# Nanobody substitutions against a CENP-V/GFA domain-containing protein

The target was a CENP-V/GFA domain-containing protein from Desulfuromonadales.

Target sequence: MEGHFTGSCHCGEVAFEINGKVLNVVNCHCSICRKANGGVFSSFAVVPEEIFTVVKGGDSLTRYAMSDKGEKNFCSVCGAPVFNRNKLYPGIAVVPLGCFEEPARLTPQADIFCADRLPWVTPYGGSNCYDQGFDG

Starting nanobody, numbered sequentially along the chain: DVQLQESGGGLVQAGGSLRLSCAASGSILSMFLIGWWRQAPGKEREFVARIVSGEYILLADSVKGRFTISIDSAENTLALQMNRLKPEDTAVYYCFASGSGDYWGQGTQVTVSS

The two are predicted to dock like this:
Amino acid sequence: MEGHFTGSCHCGEVAFEINGKVLNVVNCHCSICRKANGGVFSSFAVVPEEIFTVVKGGDSLTRYAMSDKGEKNFCSVCGAPVFNRNKLYPGIAVVPLGCFEEPARLTPQADIFCADRLPWVTPYGGSNCYDQGFDG
Amino acid sequence: DVQLQESGGGLVQAGGSLRLSCAASGSILSMFLIGWWRQAPGKEREFVARIVSGEYILLADSVKGRFTISIDSAENTLALQMNRLKPEDTAVYYCFASGSGDYWGQGTQVTVSS
């Protein structure tokens, strides 16, 4: 999925651009993401940091360490999550699909951490439901 | 499951070179991320180098210009060429892959004598 993508937090205080290839789009069912974002699963675009730019409101981002490896970055004004990083995936930004201006352009390709999936949630990736991590 | 096995570690004098290799039971080119971490005694495991989607290379600042990461698709191995080694590079080096899950190798010891 290659192109120009834009997005923001809910209040518009923080905005970003992506110019290039979105490497993957996934639904994450892990319990850390559920509690960190308040949803029953989270959909993310996975992008190299060099193509991800916070173009507005970088001073309004708050960083929260979700674990010794993962961090979330959310808008200090409206609370919306904007992107995550993880020390196991250096140089990668993980961006919630709900922040994109046109999220329908980014179709989830897989479900990950499905061992933690809530039993009443149907995976969007069909038969591509992995117990852990990404698969190509 | 993906199984990872490192090789190529050993004892080398400062300024010397070593080449580490990581064999995988699954296709390395199909993995989202594959790379090298290292752990010195009493320290946390730290990032060395990785390849994302077989294309995007990143190296830690401490090894830039000295280390090179590559994939040998014919042998289905990940390699780390380590040049101009320093005593500070002494550590257990681990192969790491992320795809259907997160997988670590058992590690290979690199010791750089002064």

Every structure and binding outcome here came from computation rather than experiment.

## Trial 1: S100R

S100R in CDR3 left predicted affinity essentially unchanged, so the starting design remained the template. Arginine kept serine's backbone hydrogen bond to target Phe134 and contact with Asp135, and also reached Tyr130. A bond between backbones probably depended little on the side chain.

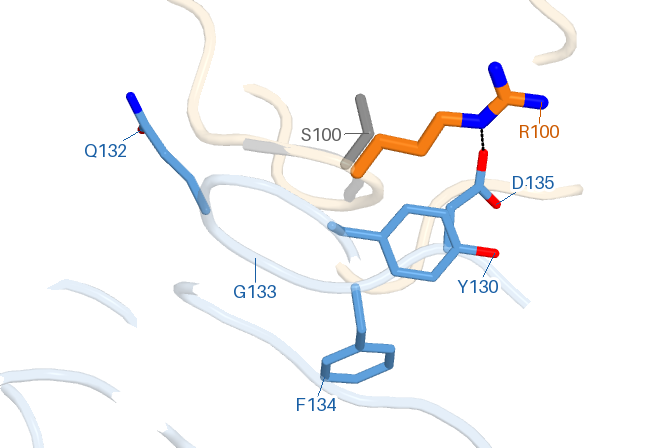
S100R near target Tyr130, Phe134 and Asp135, with the old side chain gray, the new one orange and target residues blue. These views use one predicted model apiece and draw its polar contacts as dashes; the text goes by what most predictions agree on, which may be fewer bonds.

## Trial 2: S98F

The calculation was indifferent to S98F in CDR3, which was not kept. Serine had only grazed target Tyr89 and Phe134, whereas phenylalanine rested against both and against Gly133. There was apparently room for a ring, but no net benefit in adding one.

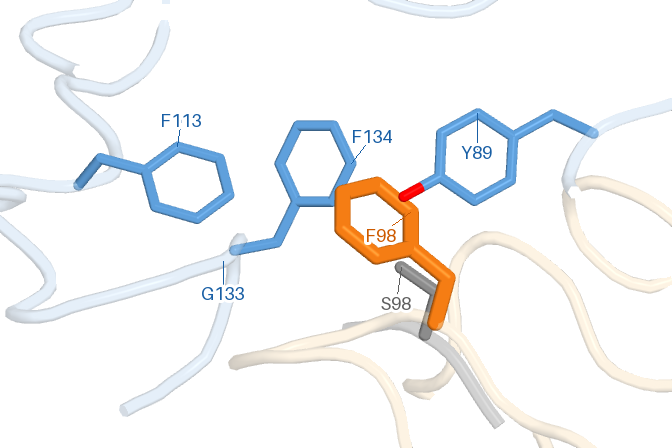
S98F with target Tyr89, Gly133 and Phe134.

## Trial 3: S98Y

S98Y weakened the modelled interaction and was dropped. Tyrosine lay against target Tyr89, Ile92 and Phe134, and binder Arg50 gained a salt bridge to target Glu50. However, binder Phe32 left target Val46, and binder Gly99 lost its backbone bond to target Phe134. Since phenylalanine was tolerated, the added hydroxyl may have forced this rearrangement.

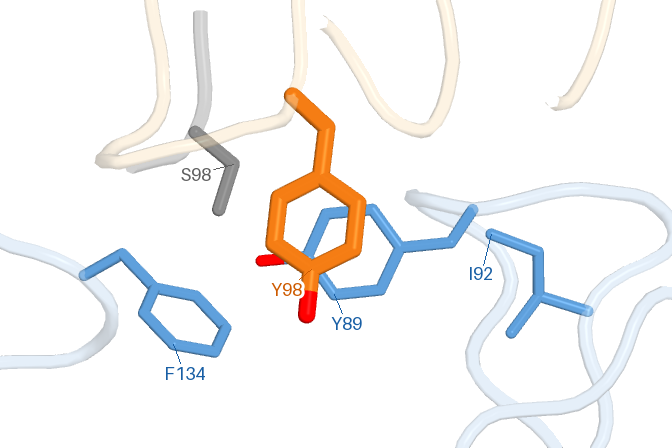
S98Y with target Tyr89, Ile92 and Phe134.

## Trial 4: F32I

Predicted affinity fell with F32I in CDR1, and the template stayed. Phenylalanine had contacted target Val46 and Phe134, while isoleucine merely brushed Leu23, Asn24 and Ile92. The shorter, β-branched side chain seemed unable to fill that hydrophobic site.

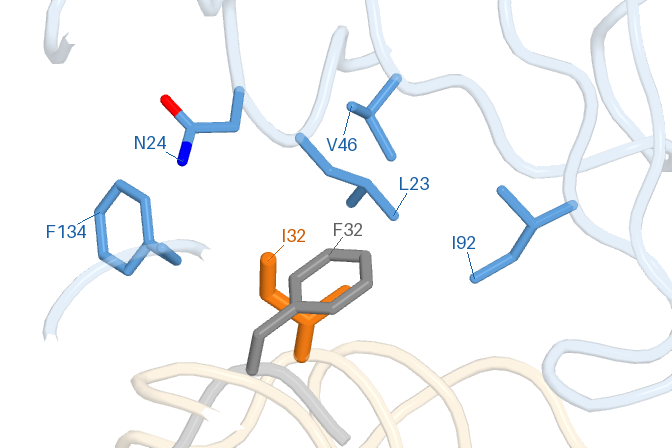
F32I among target Leu23, Asn24, Val46, Ile92 and Phe134.

## Trial 5: S98T, S100D, D102I

The CDR3 combination S98T, S100D and D102I was disfavored by the calculation and discarded. Binder Thr98 touched target Tyr89, but binder Ile102 could not make aspartate's hydrogen bond to that tyrosine. The new Asp100 also put negative charge beside target Asp135. Either change could have hurt, though neither was isolated.

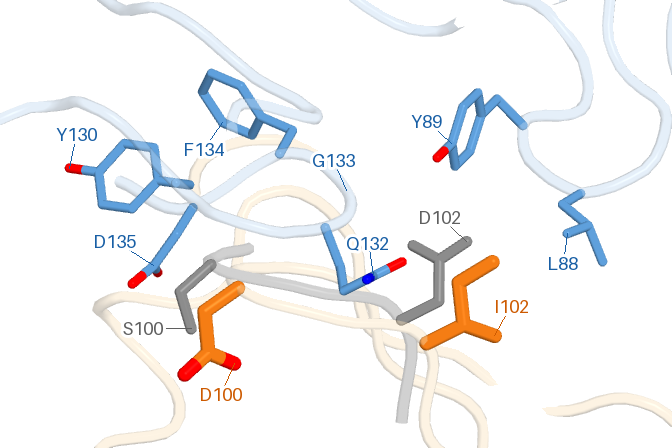
S100D and D102I with target Leu88, Tyr89, Phe134 and Asp135.

## Trial 6: D102E

D102E in CDR3 increased predicted affinity and entered the template. Glutamate preserved the hydrogen bond to target Tyr89, and binder Phe32 gained contact with the same ring. The extra methylene may have let the carboxylate hold the tyrosine in a position better suited to packing.

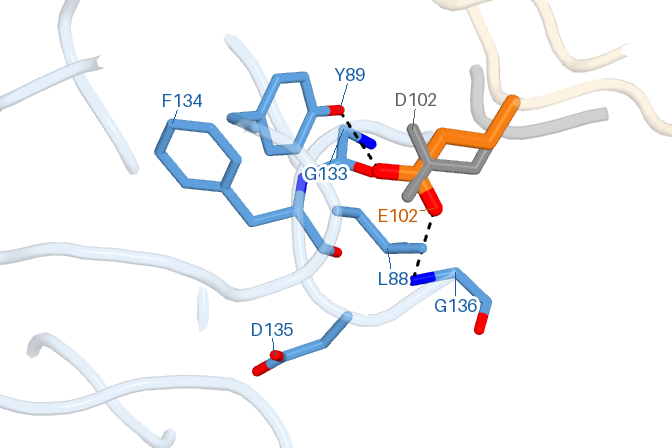
D102E with target Leu88, Tyr89 and Phe134.

## Trial 7: Y56L, L58T, G101A

Y56L and L58T in CDR2, with G101A in CDR3, had a strongly negative predicted effect and were rejected. In the template, binder Tyr56 lay against target Leu23 and Pro48, binder Leu58 met target Pro90, and binder Gly101 hardly reached the target. The variant could not be placed reliably, so lost hydrophobic packing was only a possible explanation.

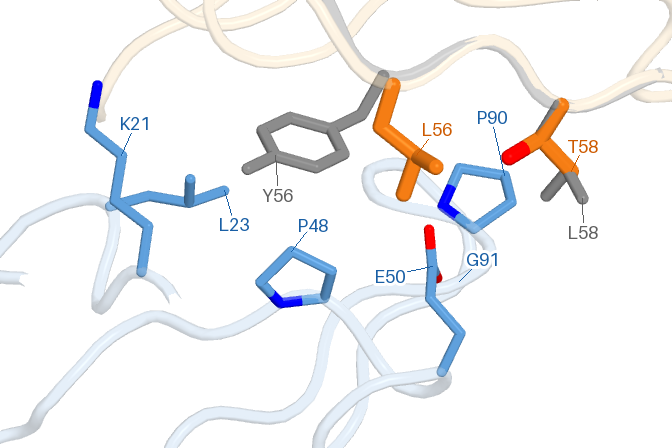
Y56L and L58T laid onto the template's pose, near target Leu23, Pro48 and Pro90.

## Trial 8: L33M

With L33M in CDR1, the modelled interaction stayed about as strong, and leucine was retained. Both side chains leaned on target Tyr89, suggesting that flexible methionine supplied an equivalent nonpolar surface.

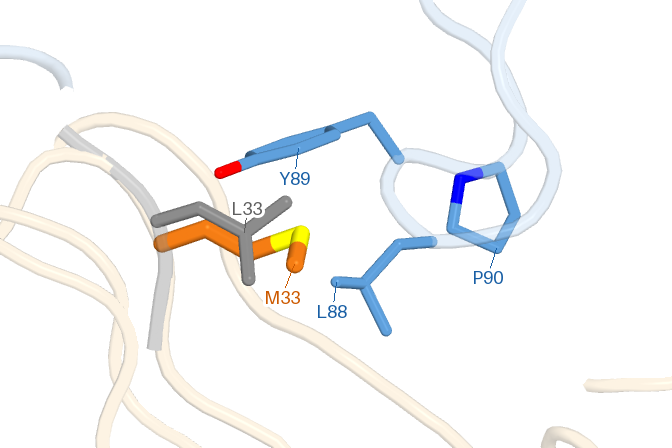
L33M with target Leu88, Tyr89 and Pro90.

## Trial 9: S53N

S53N in CDR2 strengthened the modelled interaction and was carried forward. Serine had scarcely reached target Leu23, whereas asparagine hydrogen-bonded to its backbone and to target Asn24. The longer amide, both donor and acceptor, probably bridged a gap that serine could not. Nearby, binder Tyr56 traded contact with target Pro48 for a hydrogen bond to target Lys21.

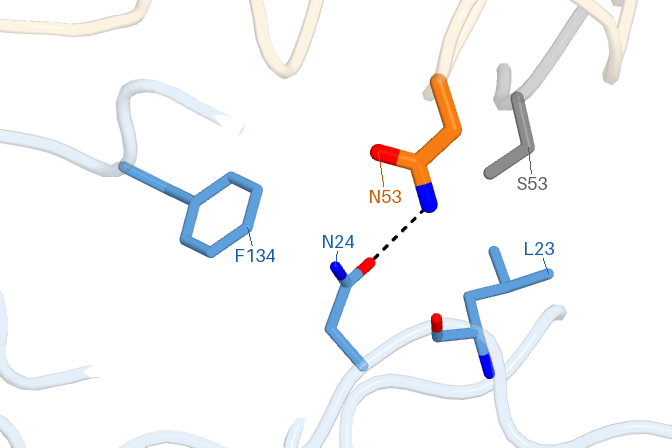
S53N with target Leu23 and Asn24.

## Trial 10: F32L, S98D, S100R

Predicted affinity fell sharply when F32L, S98D and S100R were combined, and the template stood. Binder Phe32 had touched target Asn24, Val46, Tyr89 and Phe134, while binder Ser98 by now hydrogen-bonded to that tyrosine. No dependable binding arrangement emerged for the variant, so contacts could not identify the cause.

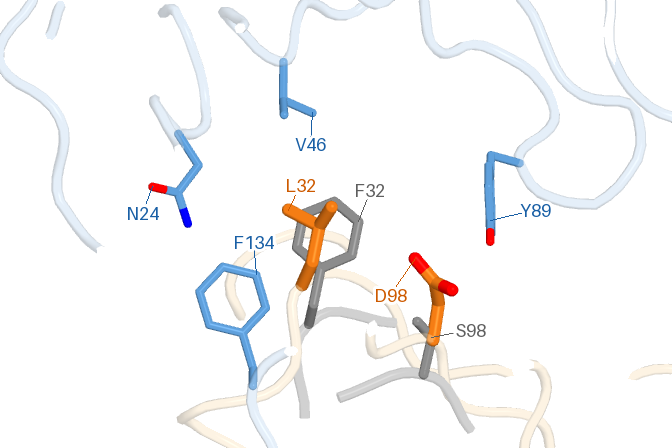
F32L and S98D with target Asn24, Val46, Tyr89 and Phe134.

## Trial 11: S98D

S98D alone was strongly disfavored by the calculation and set aside. Aspartate still hydrogen-bonded to target Tyr89, but binder Asn53 and Tyr56 lost their respective bonds to target Asn24 and Lys21. Accommodating a charge beside the aromatic ring may have disturbed the wider fit. This substitution could have accounted for the previous outcome.

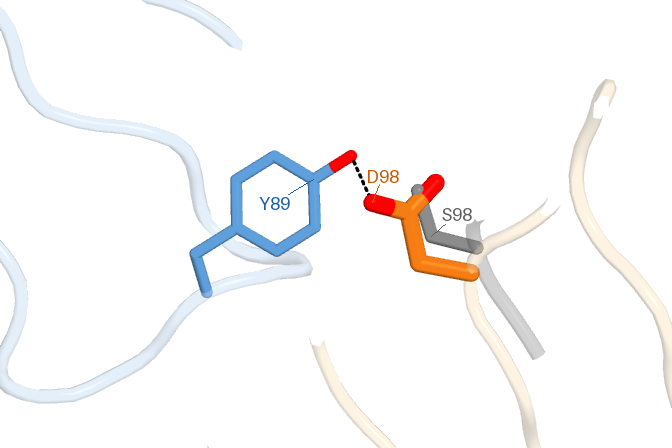
S98D beside target Tyr89.

## Trial 12: F32L, N53S, S100R

Together, F32L, N53S and S100R made the modelled interaction much weaker and were not adopted. Binder Leu32 met target Leu23 and Val46 but lacked phenylalanine's aromatic partners. Binder Ser53 gave up the hydrogen bonds to target Leu23 and Asn24. Undoing trial 9 plausibly contributed, though the effects were not separated.

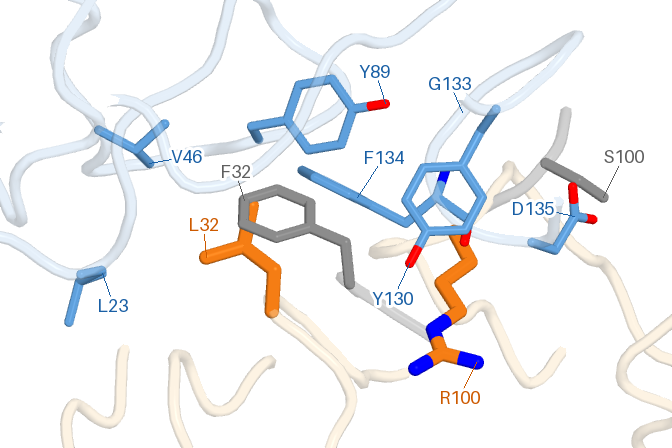
F32L and S100R with target Leu23, Val46, Phe134 and Asp135.

## Trial 13: L33I

L33I caused a large decrease in predicted affinity, so leucine stayed. Isoleucine still touched target Tyr89, but binder Phe32 lost target Asn24 and Tyr89, and binder Asn53 lost its bond to target Asn24. Given the tolerance for methionine, branching next to the backbone may have displaced CDR1.

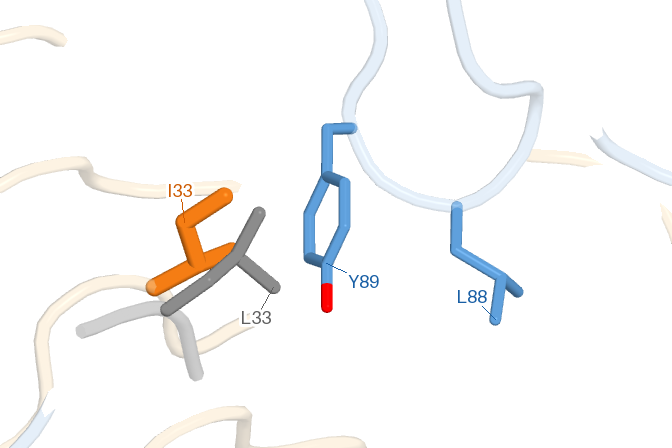
L33I with target Leu88 and Tyr89.

## Trial 14: S100R

On the current template, S100R had a neutral predicted effect and was not kept. Where serine made only glancing contacts, arginine formed a backbone bond to target Phe134 and touched Asp135. Binder Asn53 lost its bond to the target Leu23 backbone, perhaps offsetting that gain.

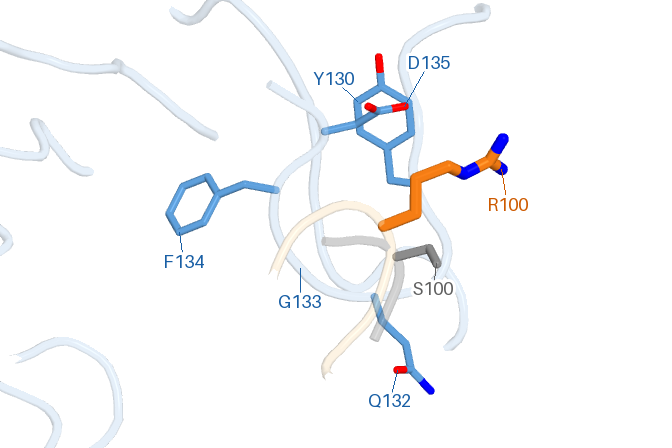
S100R with target Tyr130, Phe134 and Asp135.

## Trial 15: F32L, Y56D, Y103K

Predicted affinity rose with F32L, Y56D and Y103K, and all three joined the template. The binder shifted, bringing its Val52 and Asn53 against target Leu23, while binder Leu32 retained only target Val46. Binder Asp56 still touched target Leu23, but lost the bond to target Lys21 and sat near the like-charged target Glu50. Neither residue at CDR3 position 103 contacted the target steadily. Closer CDR2 packing may have outweighed the local costs.

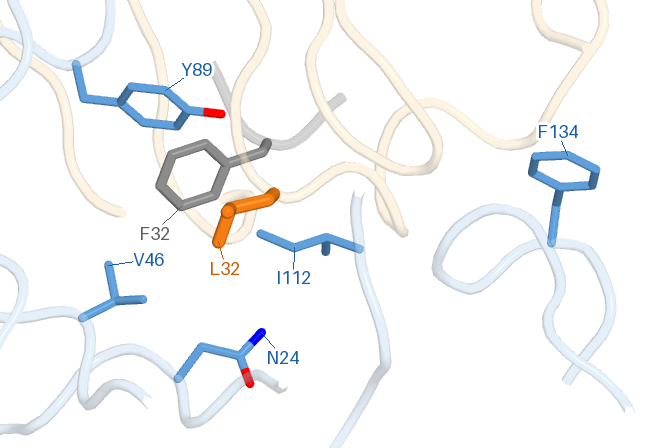
F32L with target Asn24, Val46, Tyr89 and Phe134.

## Trial 16: L32F

The reversion L32F had a negative predicted effect and was rejected. Phenylalanine regained target Tyr89 and Phe134, but the pose moved and binder Asn53 lost its packing against target Leu23. Leucine was therefore preferred in this background, possibly because its smaller size let CDR2 settle closer.

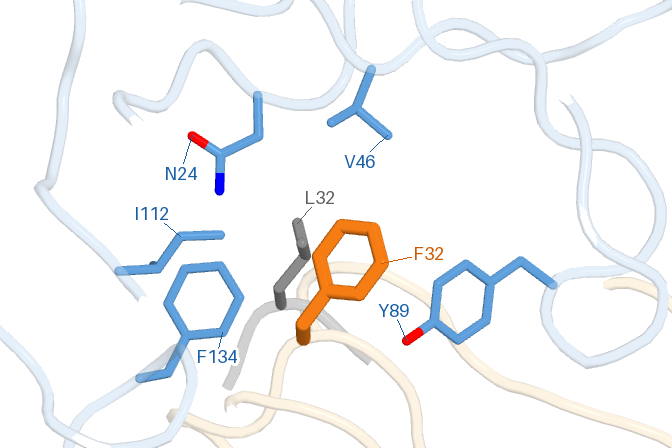
L32F with target Val46, Tyr89 and Phe134.

## Trial 17: R50Y, N53Y, D56R

The CDR2 substitutions R50Y, N53Y and D56R greatly decreased predicted affinity and were discarded. Binder Arg50 had hydrogen-bonded to the target Pro90 backbone, and binder Asn53 to target Leu23 and Asn24. Bulky tyrosines may have broken these bonds, but the variant's placement was too uncertain to tell.

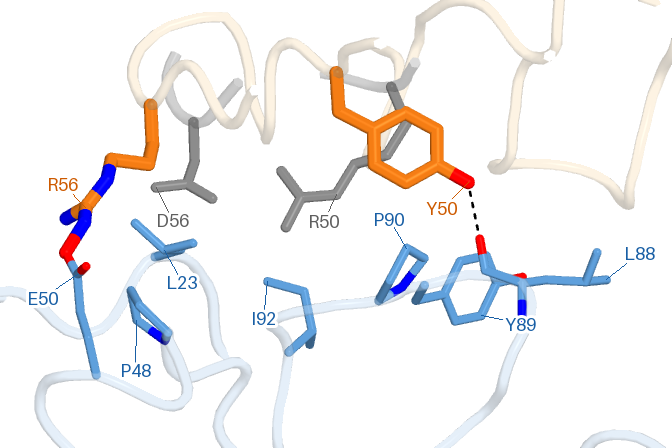
R50Y and D56R with target Leu23, Glu50 and Pro90.

## Final design and what the predictions favor

The best design came from trial 15 and carried F32L, S53N, Y56D, D102E and Y103K. Its interface was confidently modelled, and its predicted interaction was far stronger than at the start.

Final sequence: DVQLQESGGGLVQAGGSLRLSCAASGSILSMLLIGWWRQAPGKEREFVARIVNGEDILLADSVKGRFTISIDSAENTLALQMNRLKPEDTAVYYCFASGSGEKWGQGTQVTVSS

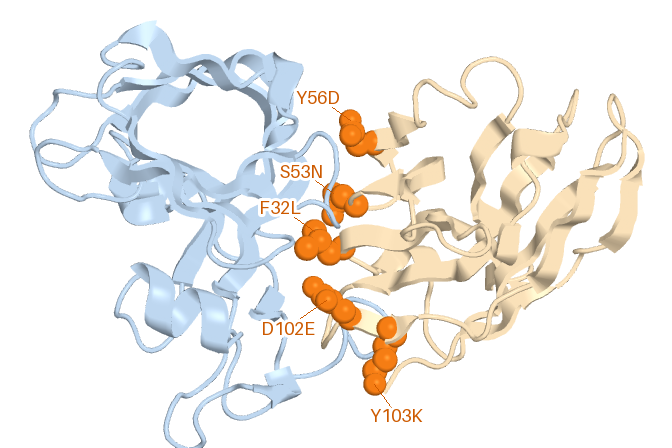
The final complex, with the target pale blue, the binder pale orange and side chains changed from the start as orange spheres.

The predictions favored a binder that covered target Leu88, Tyr89 and Pro90 with nonpolar side chains, here binder Leu33, Trp37, Phe47, Leu58, Phe96 and Trp104. Binder Arg50 added a hydrogen bond to that loop's backbone. Most of these positions were never varied alone.

In CDR2, the calculation favored asparagine at 53 for bonding to target Leu23 and Asn24. Beside it, binder Val52 met target Leu23 and Ile92, and binder Glu55 formed a salt bridge with target Lys21. In CDR1, leucine at 32 suited target Val46, although its advantage was shown only alongside binder Asp56 and Lys103.

In CDR3, small, neutral Ser98 sufficed against target Tyr89. Glutamate was favored over aspartate at 102, and in the final pose it lay against target Phe113. Binder Gly99 and Ser100 made backbone bonds to that same residue, and position 100 had tolerated arginine in earlier templates.

The predictions argued against β-branched isoleucine at binder position 32 or 33, and against aspartate or tyrosine at 98. Extra contacts at one position were not enough when the fit loosened elsewhere.